Target, an HMA domain-containing protein from the Bacteroidota/Chlorobiota group: MEVFVFKTNIYRLNHLEKLKPVINNHKGIQAWSVDLQDIDKVLRVEAELSSPAEIIHLVNKAGFYCEELPD

Starting antibody Fv: VH: QVQLVQSGGGLVKPGGSLRLSCAASGFTDNYNPMSWIRQAPGKGLEWVSDIMQNGAPIEYADFVKGRLTISRDNVKNSMYLHMNSLRVEDTAVYYCARYEGHGLVWGQGTLVTVSA VL: EIVMTQSPGTLSLSPGETATLSCRASQMLINNLFAWYQQRRGQAPRLLIYGASKRATDTPDRFRGSGSGTDFILTISRLEPEDFAVYYCQYDSYNSYTFGQGTKLEIK

In silico complex, binder last:
């Protein structure tokens, strides 16, 4: 189980609703959340994945900016 | 420090068109969402539209959908509102805004007057 | 849709007094999405309070936000001349920004 964190521009409730089906249909993702109060709108993902690239692609396909945050 | 400088606006007859511009500076990236919010004379604030960094998603208030088009040029760090088929009730100060940190940073406002 | 109703519409006070401004929502709100903005005459709005109770960087400590759910309060202690302005509550609604109609704080 790996934890990945990302900076995003997801700042509204309807953005979360748009992201849900894209992320929730991925078998490798166990849990996720977006902190709308954080200035980076941090997306936190718990996943059985070898790299963050798949998550970045999913978020970009939903129409949002996504950048991995450094450790 | 983020600064938003607006231009455009003026007097136009009903049915006319205008383009409002908003130039942003004082930031290190262009990923922040931007918005238009208006204020009719003596009235409160009313949200008009949003645009994300990549030009989508775009959201419009129901009352302006179809008549106003929001766009964004990240090379020029600018946002635009192309206004068509203007009505007297569209008379307002139009503010551009950019979501920074915990809320909106606003431009100085541009007056649009629609009068016969 | 969410409707936010501010009261009073106009509040007349003197410098040094304490102002209490109310915002009531038509449904339960998420506190983290609720904010207060100040608009001085002839100026653009500026953020005062975010997350219902947290002061923005340049907001003096005499400004206090409180409340939750459907009822929110902005308290301004020891009013200064520059505090006489219009105040708006604002919510990050599902797909838009919703504003209250404003409370004008004017000098008596």
């Amino acid at each position: 189980m790996e934890v990945f964190v990302f900076k995003t521009n997801i700042y509204r409730l309807n953005h979360l609703e748009k992201l849900k089906p894209v992320i929730n249909n991925h078998k490798g993702i166990q849990a996720w959340s977006v902190d709308l109060q954080d200035i980076d709108k941090v997306l936190r993902v718990e996943a059985e994945l070898s790299s963050p690239a798949e998550i970045i692609h999913l978020v970009n396909k939903a129409g949002f900016y996504c950048e991995e945050l450094p450790d | 420090q983020v600064q938003l400088v607006q231009s455009g606006g003026g007097l136009v007859k009903p049915g006319g068109s205008l383009r409002l511009s908003c130039a942003a500076s004082g930031f290190t990236d262009n990923y922040n969402p931007m918005s238009w919010i208006r204020q009719a004379p003596g009235k409160g604030l009313e949200w008009v539209s949003d645009i994300m960094q990549n030009g989508a998603p775009i959201e419009y208030a129901d009352f302006v959908k179809g008549r106003l088009t929001i766009s964004r040029d990240n090379v020029k760090n600018s946002m635009y509102l192309h206004m068509n088929s203007l009505r007297v009730e569209d008379t307002a100060v139009y503010y551009c805004a950019r979501y920074e940190g915990h809320g909106l940073v606003w431009g100085q406002g541009t007056l649009v007057t629609v009068s016969a | 849709e969410i409707v936010m109703t501010q009261s009073p519409g106009t509040l007349s006070l003197s410098p040094g007094e304490t102002a209490t401004l109310s915002c009531r929502a038509s449904q339960m709100l998420i506190n983290n999405l609720f904010a207060w903005y100040q608009q001085r005459r002839g100026q653009a709005p500026r953020l005062l309070i975010y997350g219902a109770s947290k002061r923005a960087t340049d907001t003096p400590d005499r400004f206090r936000g409180s409340g939750s759910g459907t009822d929110f309060i902005l308290t301004i202690s020891r009013l200064e001349p520059e505090d006489f302005a219009v105040y708006y509550c604002q919510y990050d609604s599902y797909n838009s920004y919703t504003f209250g109609q404003g409370t004008k704080l004017e000098i008596k």

The site centred on the target loop residues N9, Y11 and R12 and the helix running from L13 to K18, flanked by L36 to K41 and by K7 and A62 to Y65. Numbering is sequential along each chain, and binder residues are marked heavy or light. All structures, and all judgments of whether an edit strengthened, weakened or preserved binding, were computed rather than measured.

Heavy P33T was predicted to be unfavorable for binding. The CDR-H1 proline had rested against target Y11. The mutant could not be placed reliably on the target, so the threonine's contacts were unknown.

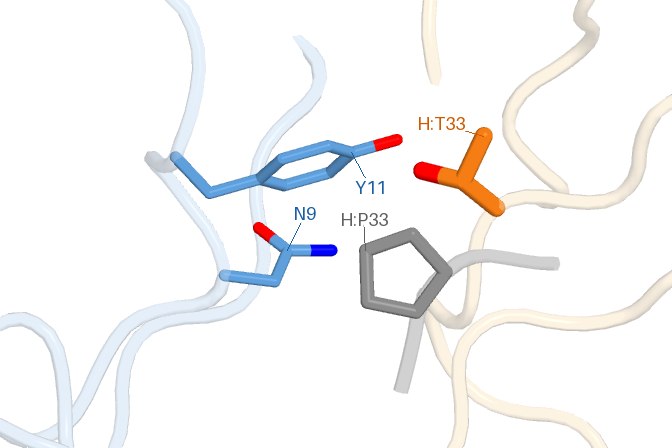
Heavy P33T near target N9 and Y11, with the old side chain gray, the new one orange and target residues blue. Dashes in these pictures mark polar contacts in a single prediction; the text counts only contacts that most of the models share.

Light N32V likely favored complex formation in the model and became the parent sequence. Both side chains at this CDR-L1 position lay against target Q37, while three heavy-chain contacts were lost, including the hydrogen bond from heavy D50 to target Y11. The contacts did not explain the gain.

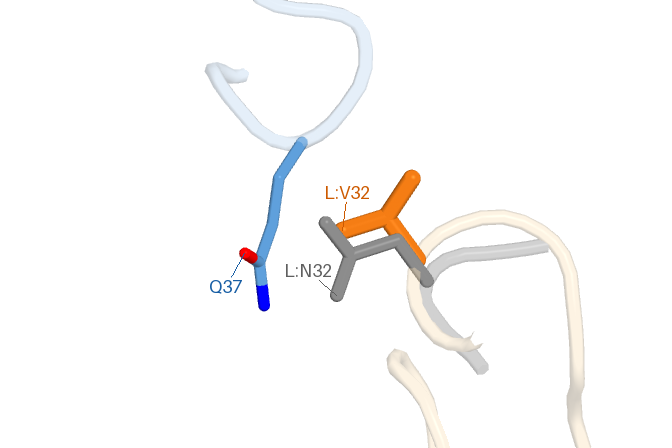
Light N32V beside target Q37.

The heavy P57I substitution greatly enhanced predicted affinity and was carried forward. In CDR-H2, proline had only grazed target K18, whereas isoleucine packed against both K18 and F64. The larger hydrophobic side chain probably covered the lysine's aliphatic stem and the phenyl ring better. Heavy M52 also regained target F64, and heavy Y31 gained packing and a hydrogen bond with target K7.

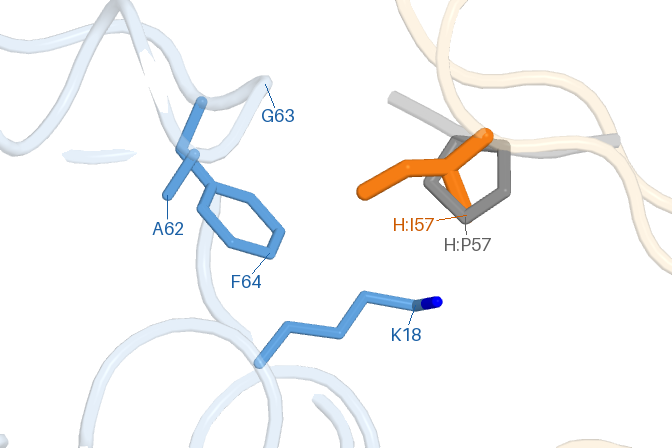
Heavy P57I with target K18, A62, G63 and F64.

With light Y97D, the binder was expected to bind much less tightly. The CDR-L3 tyrosine had packed against target Y11 and hydrogen-bonded to it. Aspartate instead formed a salt bridge with target R12, which apparently could not make up for the lost aromatic contact.

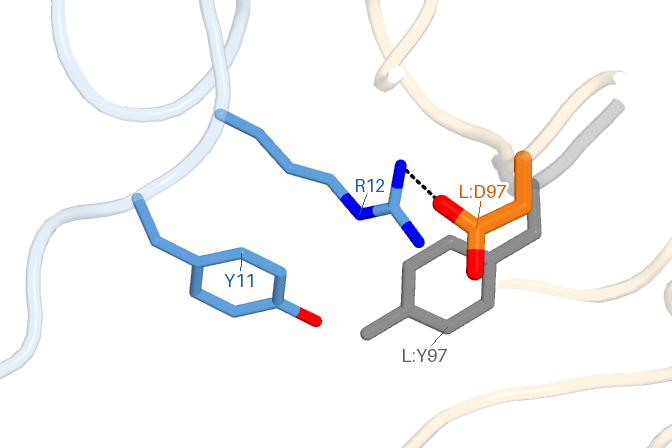
Light Y97D with target Y11 and R12.

Light Y94L probably left the binder holding the target far less tightly, as modelled. Leucine kept this CDR-L3 position's backbone hydrogen bond with target N14, added another, and still touched target L13 and N14. It no longer reached target E17, suggesting that the tyrosine's span along the helix mattered.

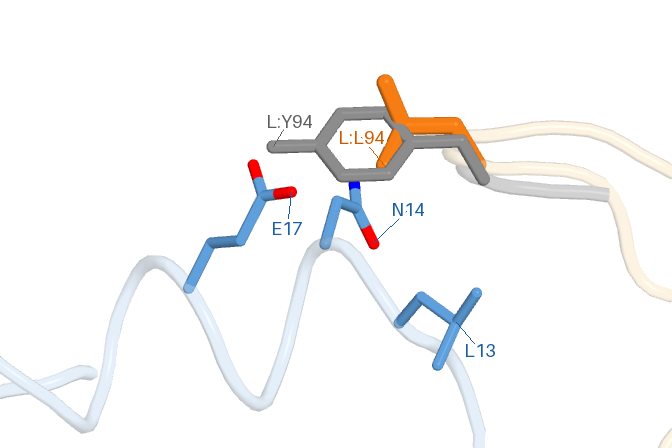
Light Y94L against target L13, N14 and E17.

Heavy E59L was computed to be strongly unfavorable for binding. The CDR-H2 glutamate had hydrogen-bonded to target N14, which leucine scarcely touched. Losing that polar partner was a plausible cause, although contacts also shifted elsewhere, with heavy M52 leaving target Y11 and heavy Y99 leaving target K41.

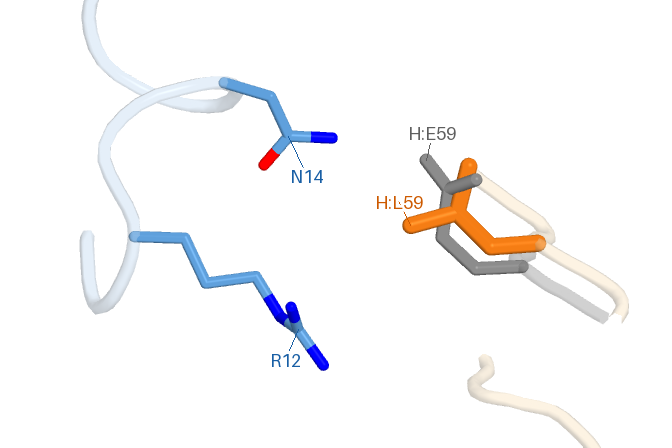
Heavy E59L near target R12 and N14.

Light L33F was predicted to disfavor complex formation. Phenylalanine kept the CDR-L1 leucine's contact with target L13 and added target L36, but light I30 lost target L13 and heavy M52 lost target Y11. The bulkier ring may have made its extra contact at the expense of the surrounding fit.

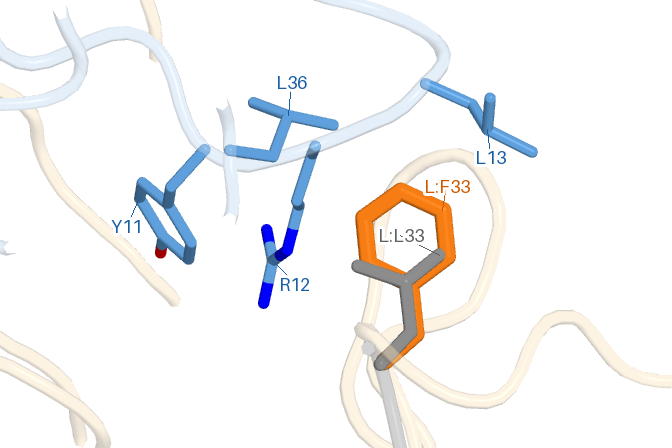
Light L33F among target Y11, R12, L13 and L36.

The heavy Y31L substitution reduced modelled affinity. Leucine in CDR-H1 still lay against target K7 and Y65, but the hydrogen bond to K7 was gone, as were the packing and backbone hydrogen bond with target N9. Hydrophobic contact alone seemed insufficient on this partly polar patch.

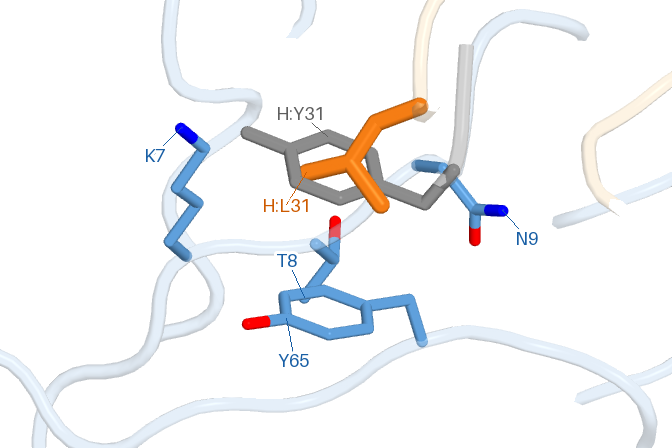
Heavy Y31L with target K7, N9 and Y65.

With light S96E, the binder was expected to bind less tightly. Serine and glutamate alike made only glancing contact from CDR-L3 to target R12, and no salt bridge formed. The contacts gave no clear cause, though an unpaired charge may have been costly.

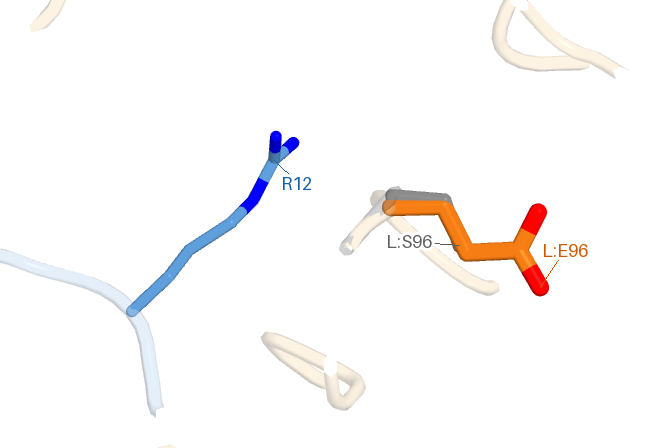
Light S96E beside target R12.

By the prediction, light Y94I probably left the binder far more weakly bound. Isoleucine retained the packing and backbone hydrogen bond with target N14 but lost both target L13 and E17. Like leucine, it appeared too short to cover the helix as tyrosine had.

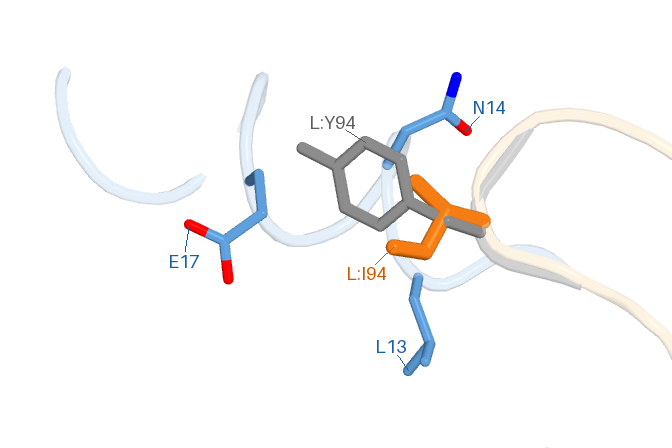
Light Y94I against target L13, N14 and E17.

Heavy P33V was unfavorable for binding in the model. Valine touched target Y11 as proline had, but heavy M52 lost its packing with target N9 and Y11. Proline's rigid ring may have helped hold the neighboring residues in place.

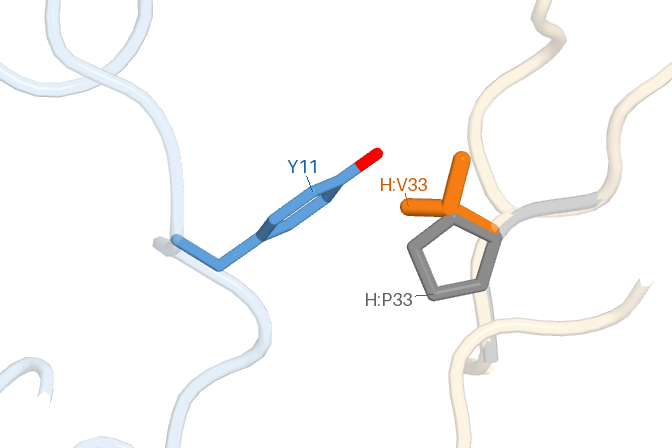
Heavy P33V beside target Y11.

Light S96D was predicted to disfavor complex formation strongly. Aspartate, like serine, only brushed target R12, and heavy M52 lost contact with target Y11. Neither acid at this position paired with the arginine. The shorter one may have fared worse because it held its charge closer to the loop backbone.

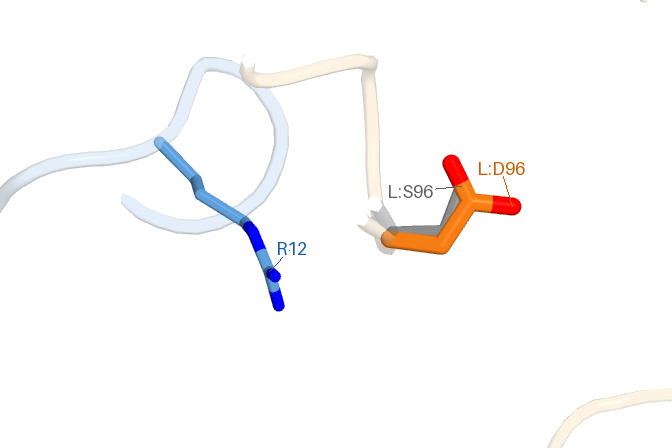
Light S96D beside target R12.

The heavy P33Y substitution sharply reduced computed affinity. Tyrosine kept the contact with target Y11 and added packing and a hydrogen bond with target H15. However, heavy M52 lost both of those residues, and heavy Q53 lost its hydrogen bond to target N9. The large ring seemed to displace CDR-H2, again suggesting that proline suited the local geometry.

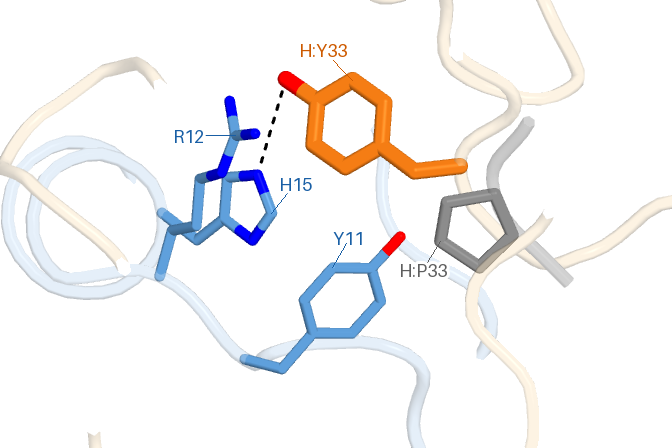
Heavy P33Y with target Y11, R12 and H15.

With light Y94K, weaker binding was expected. Lysine preserved the packing and backbone hydrogen bond with target N14 but gave up target L13 and E17. The penalty was smaller than for leucine or isoleucine, perhaps because a positive charge was better tolerated near E17, although no salt bridge appeared.

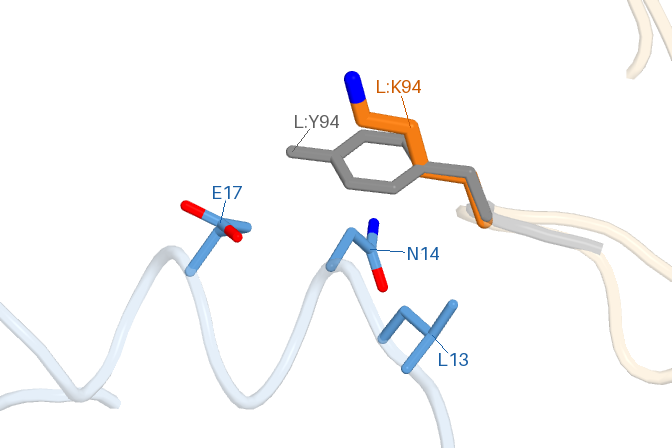
Light Y94K against target L13, N14 and E17.

Light V32N, a return to the starting residue, probably loosened binding in the model. Either side chain touched target Q37. Light L33 and Y50 gained contacts with target L36 and Q37 respectively, while light Y97 lost its hydrogen bond to target Y11. The preference for valine held, still without a clear local explanation.

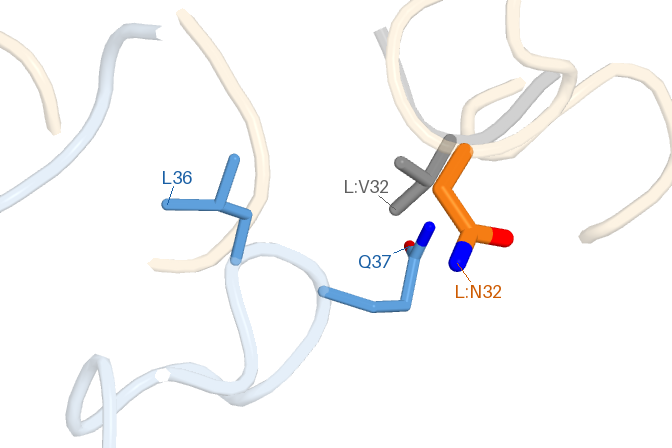
Light V32N near target L36 and Q37.

Heavy E59R was predicted to be highly unfavorable for binding. It replaced the hydrogen-bond partner of target N14 with a longer, oppositely charged side chain, and no dependable bound structure emerged. Together with the leucine mutant, this suggested a need for glutamate's acceptor group. Repulsion from target R12 might also have contributed.

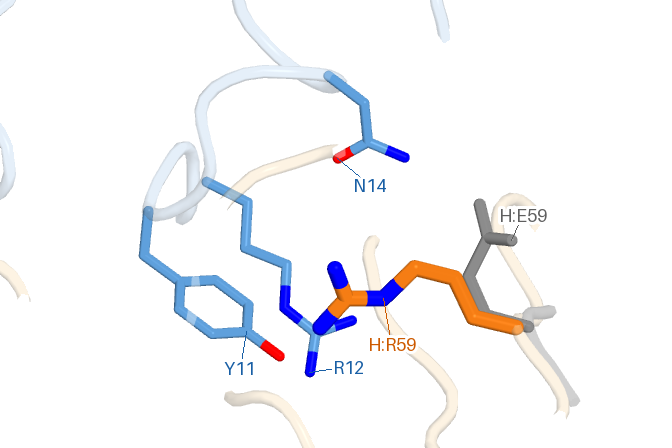
Heavy E59R laid onto the parent sequence's pose, near target Y11, R12 and N14.

Light D92T likely favored complex formation, as computed, and joined the parent sequence. The CDR-L3 aspartate had hardly reached target Y11, whereas threonine packed against Y11 and R12. A small neutral side chain with a methyl group plausibly suited the aromatic ring and the arginine stem better than a carboxylate. Among other shifts, a backbone hydrogen bond to target R12 passed from light N95 to light S93, and light Y97 lost its hydrogen bond to target Y11.

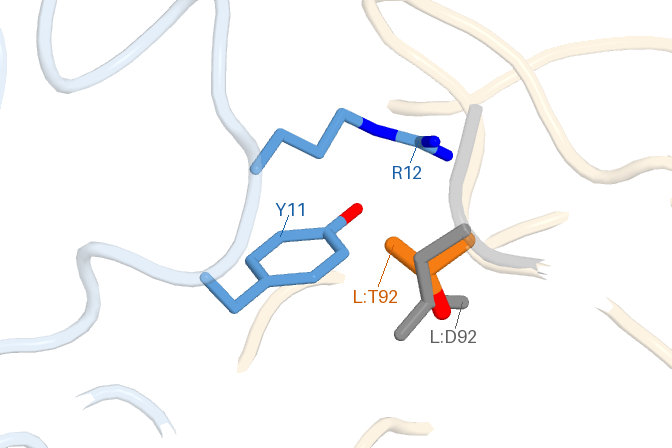
Light D92T with target Y11 and R12.

The light N95D substitution was roughly neutral for predicted affinity and was not kept. Both residues sat in CDR-L3 at the fringe of target R12 and N14, which may explain why the charge mattered little. An added backbone hydrogen bond from light Y94 to target N14 brought no evident benefit.

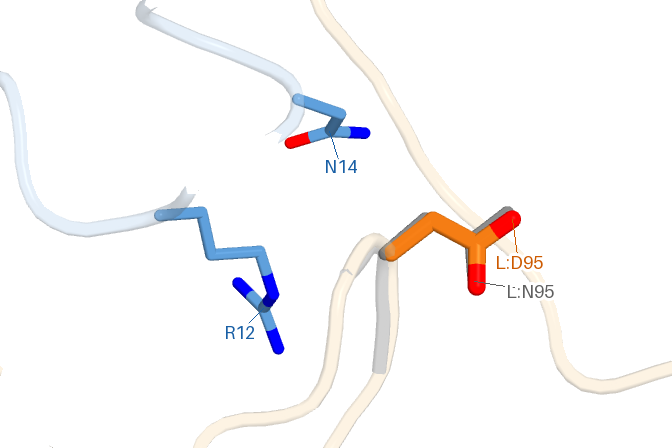
Light N95D near target R12 and N14.

The best design carried light N32V + heavy P57I + light D92T and was predicted to bind far better than the start: VH: QVQLVQSGGGLVKPGGSLRLSCAASGFTDNYNPMSWIRQAPGKGLEWVSDIMQNGAIIEYADFVKGRLTISRDNVKNSMYLHMNSLRVEDTAVYYCARYEGHGLVWGQGTLVTVSA VL: EIVMTQSPGTLSLSPGETATLSCRASQMLINVLFAWYQQRRGQAPRLLIYGASKRATDTPDRFRGSGSGTDFILTISRLEPEDFAVYYCQYTSYNSYTFGQGTKLEIK

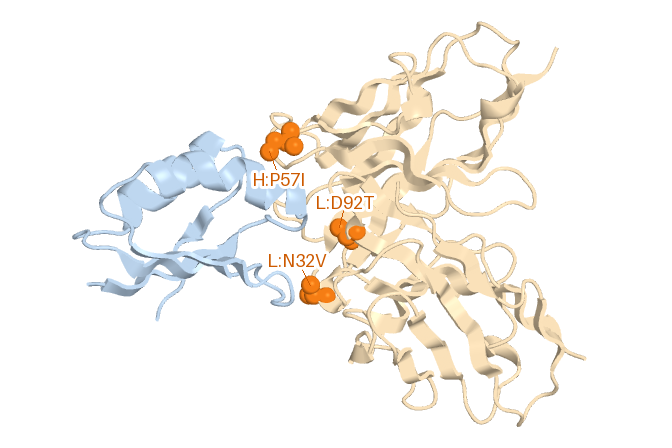
The whole final complex, with the target pale blue, the binder pale orange and side chains that differ from the start as orange spheres.

Overall, the predictions favored a binder that surrounded target Y11 and R12 with proline at heavy 33, tyrosine at light 97 and a small neutral threonine at light 92. Heavy D50, M52 and Y99 also contacted this center but were never varied. Around it, the models preferred a hydrophobic isoleucine at heavy 57 against target K18 and F64, valine at light 32 by target Q37, and a hydrogen-bonding glutamate at heavy 59 for target N14. They also favored tyrosine at light 94, spanning target L13 to E17, and at heavy 31, combining packing with a hydrogen bond to target K7.

The predictions went against aliphatic replacements for those two tyrosines, against leucine or arginine at heavy 59, and against acids at light 96 or 97, despite the nearby target R12. Larger rings at heavy 33 and light 33 were also disfavored, each gaining contacts of its own while its neighbors lost theirs.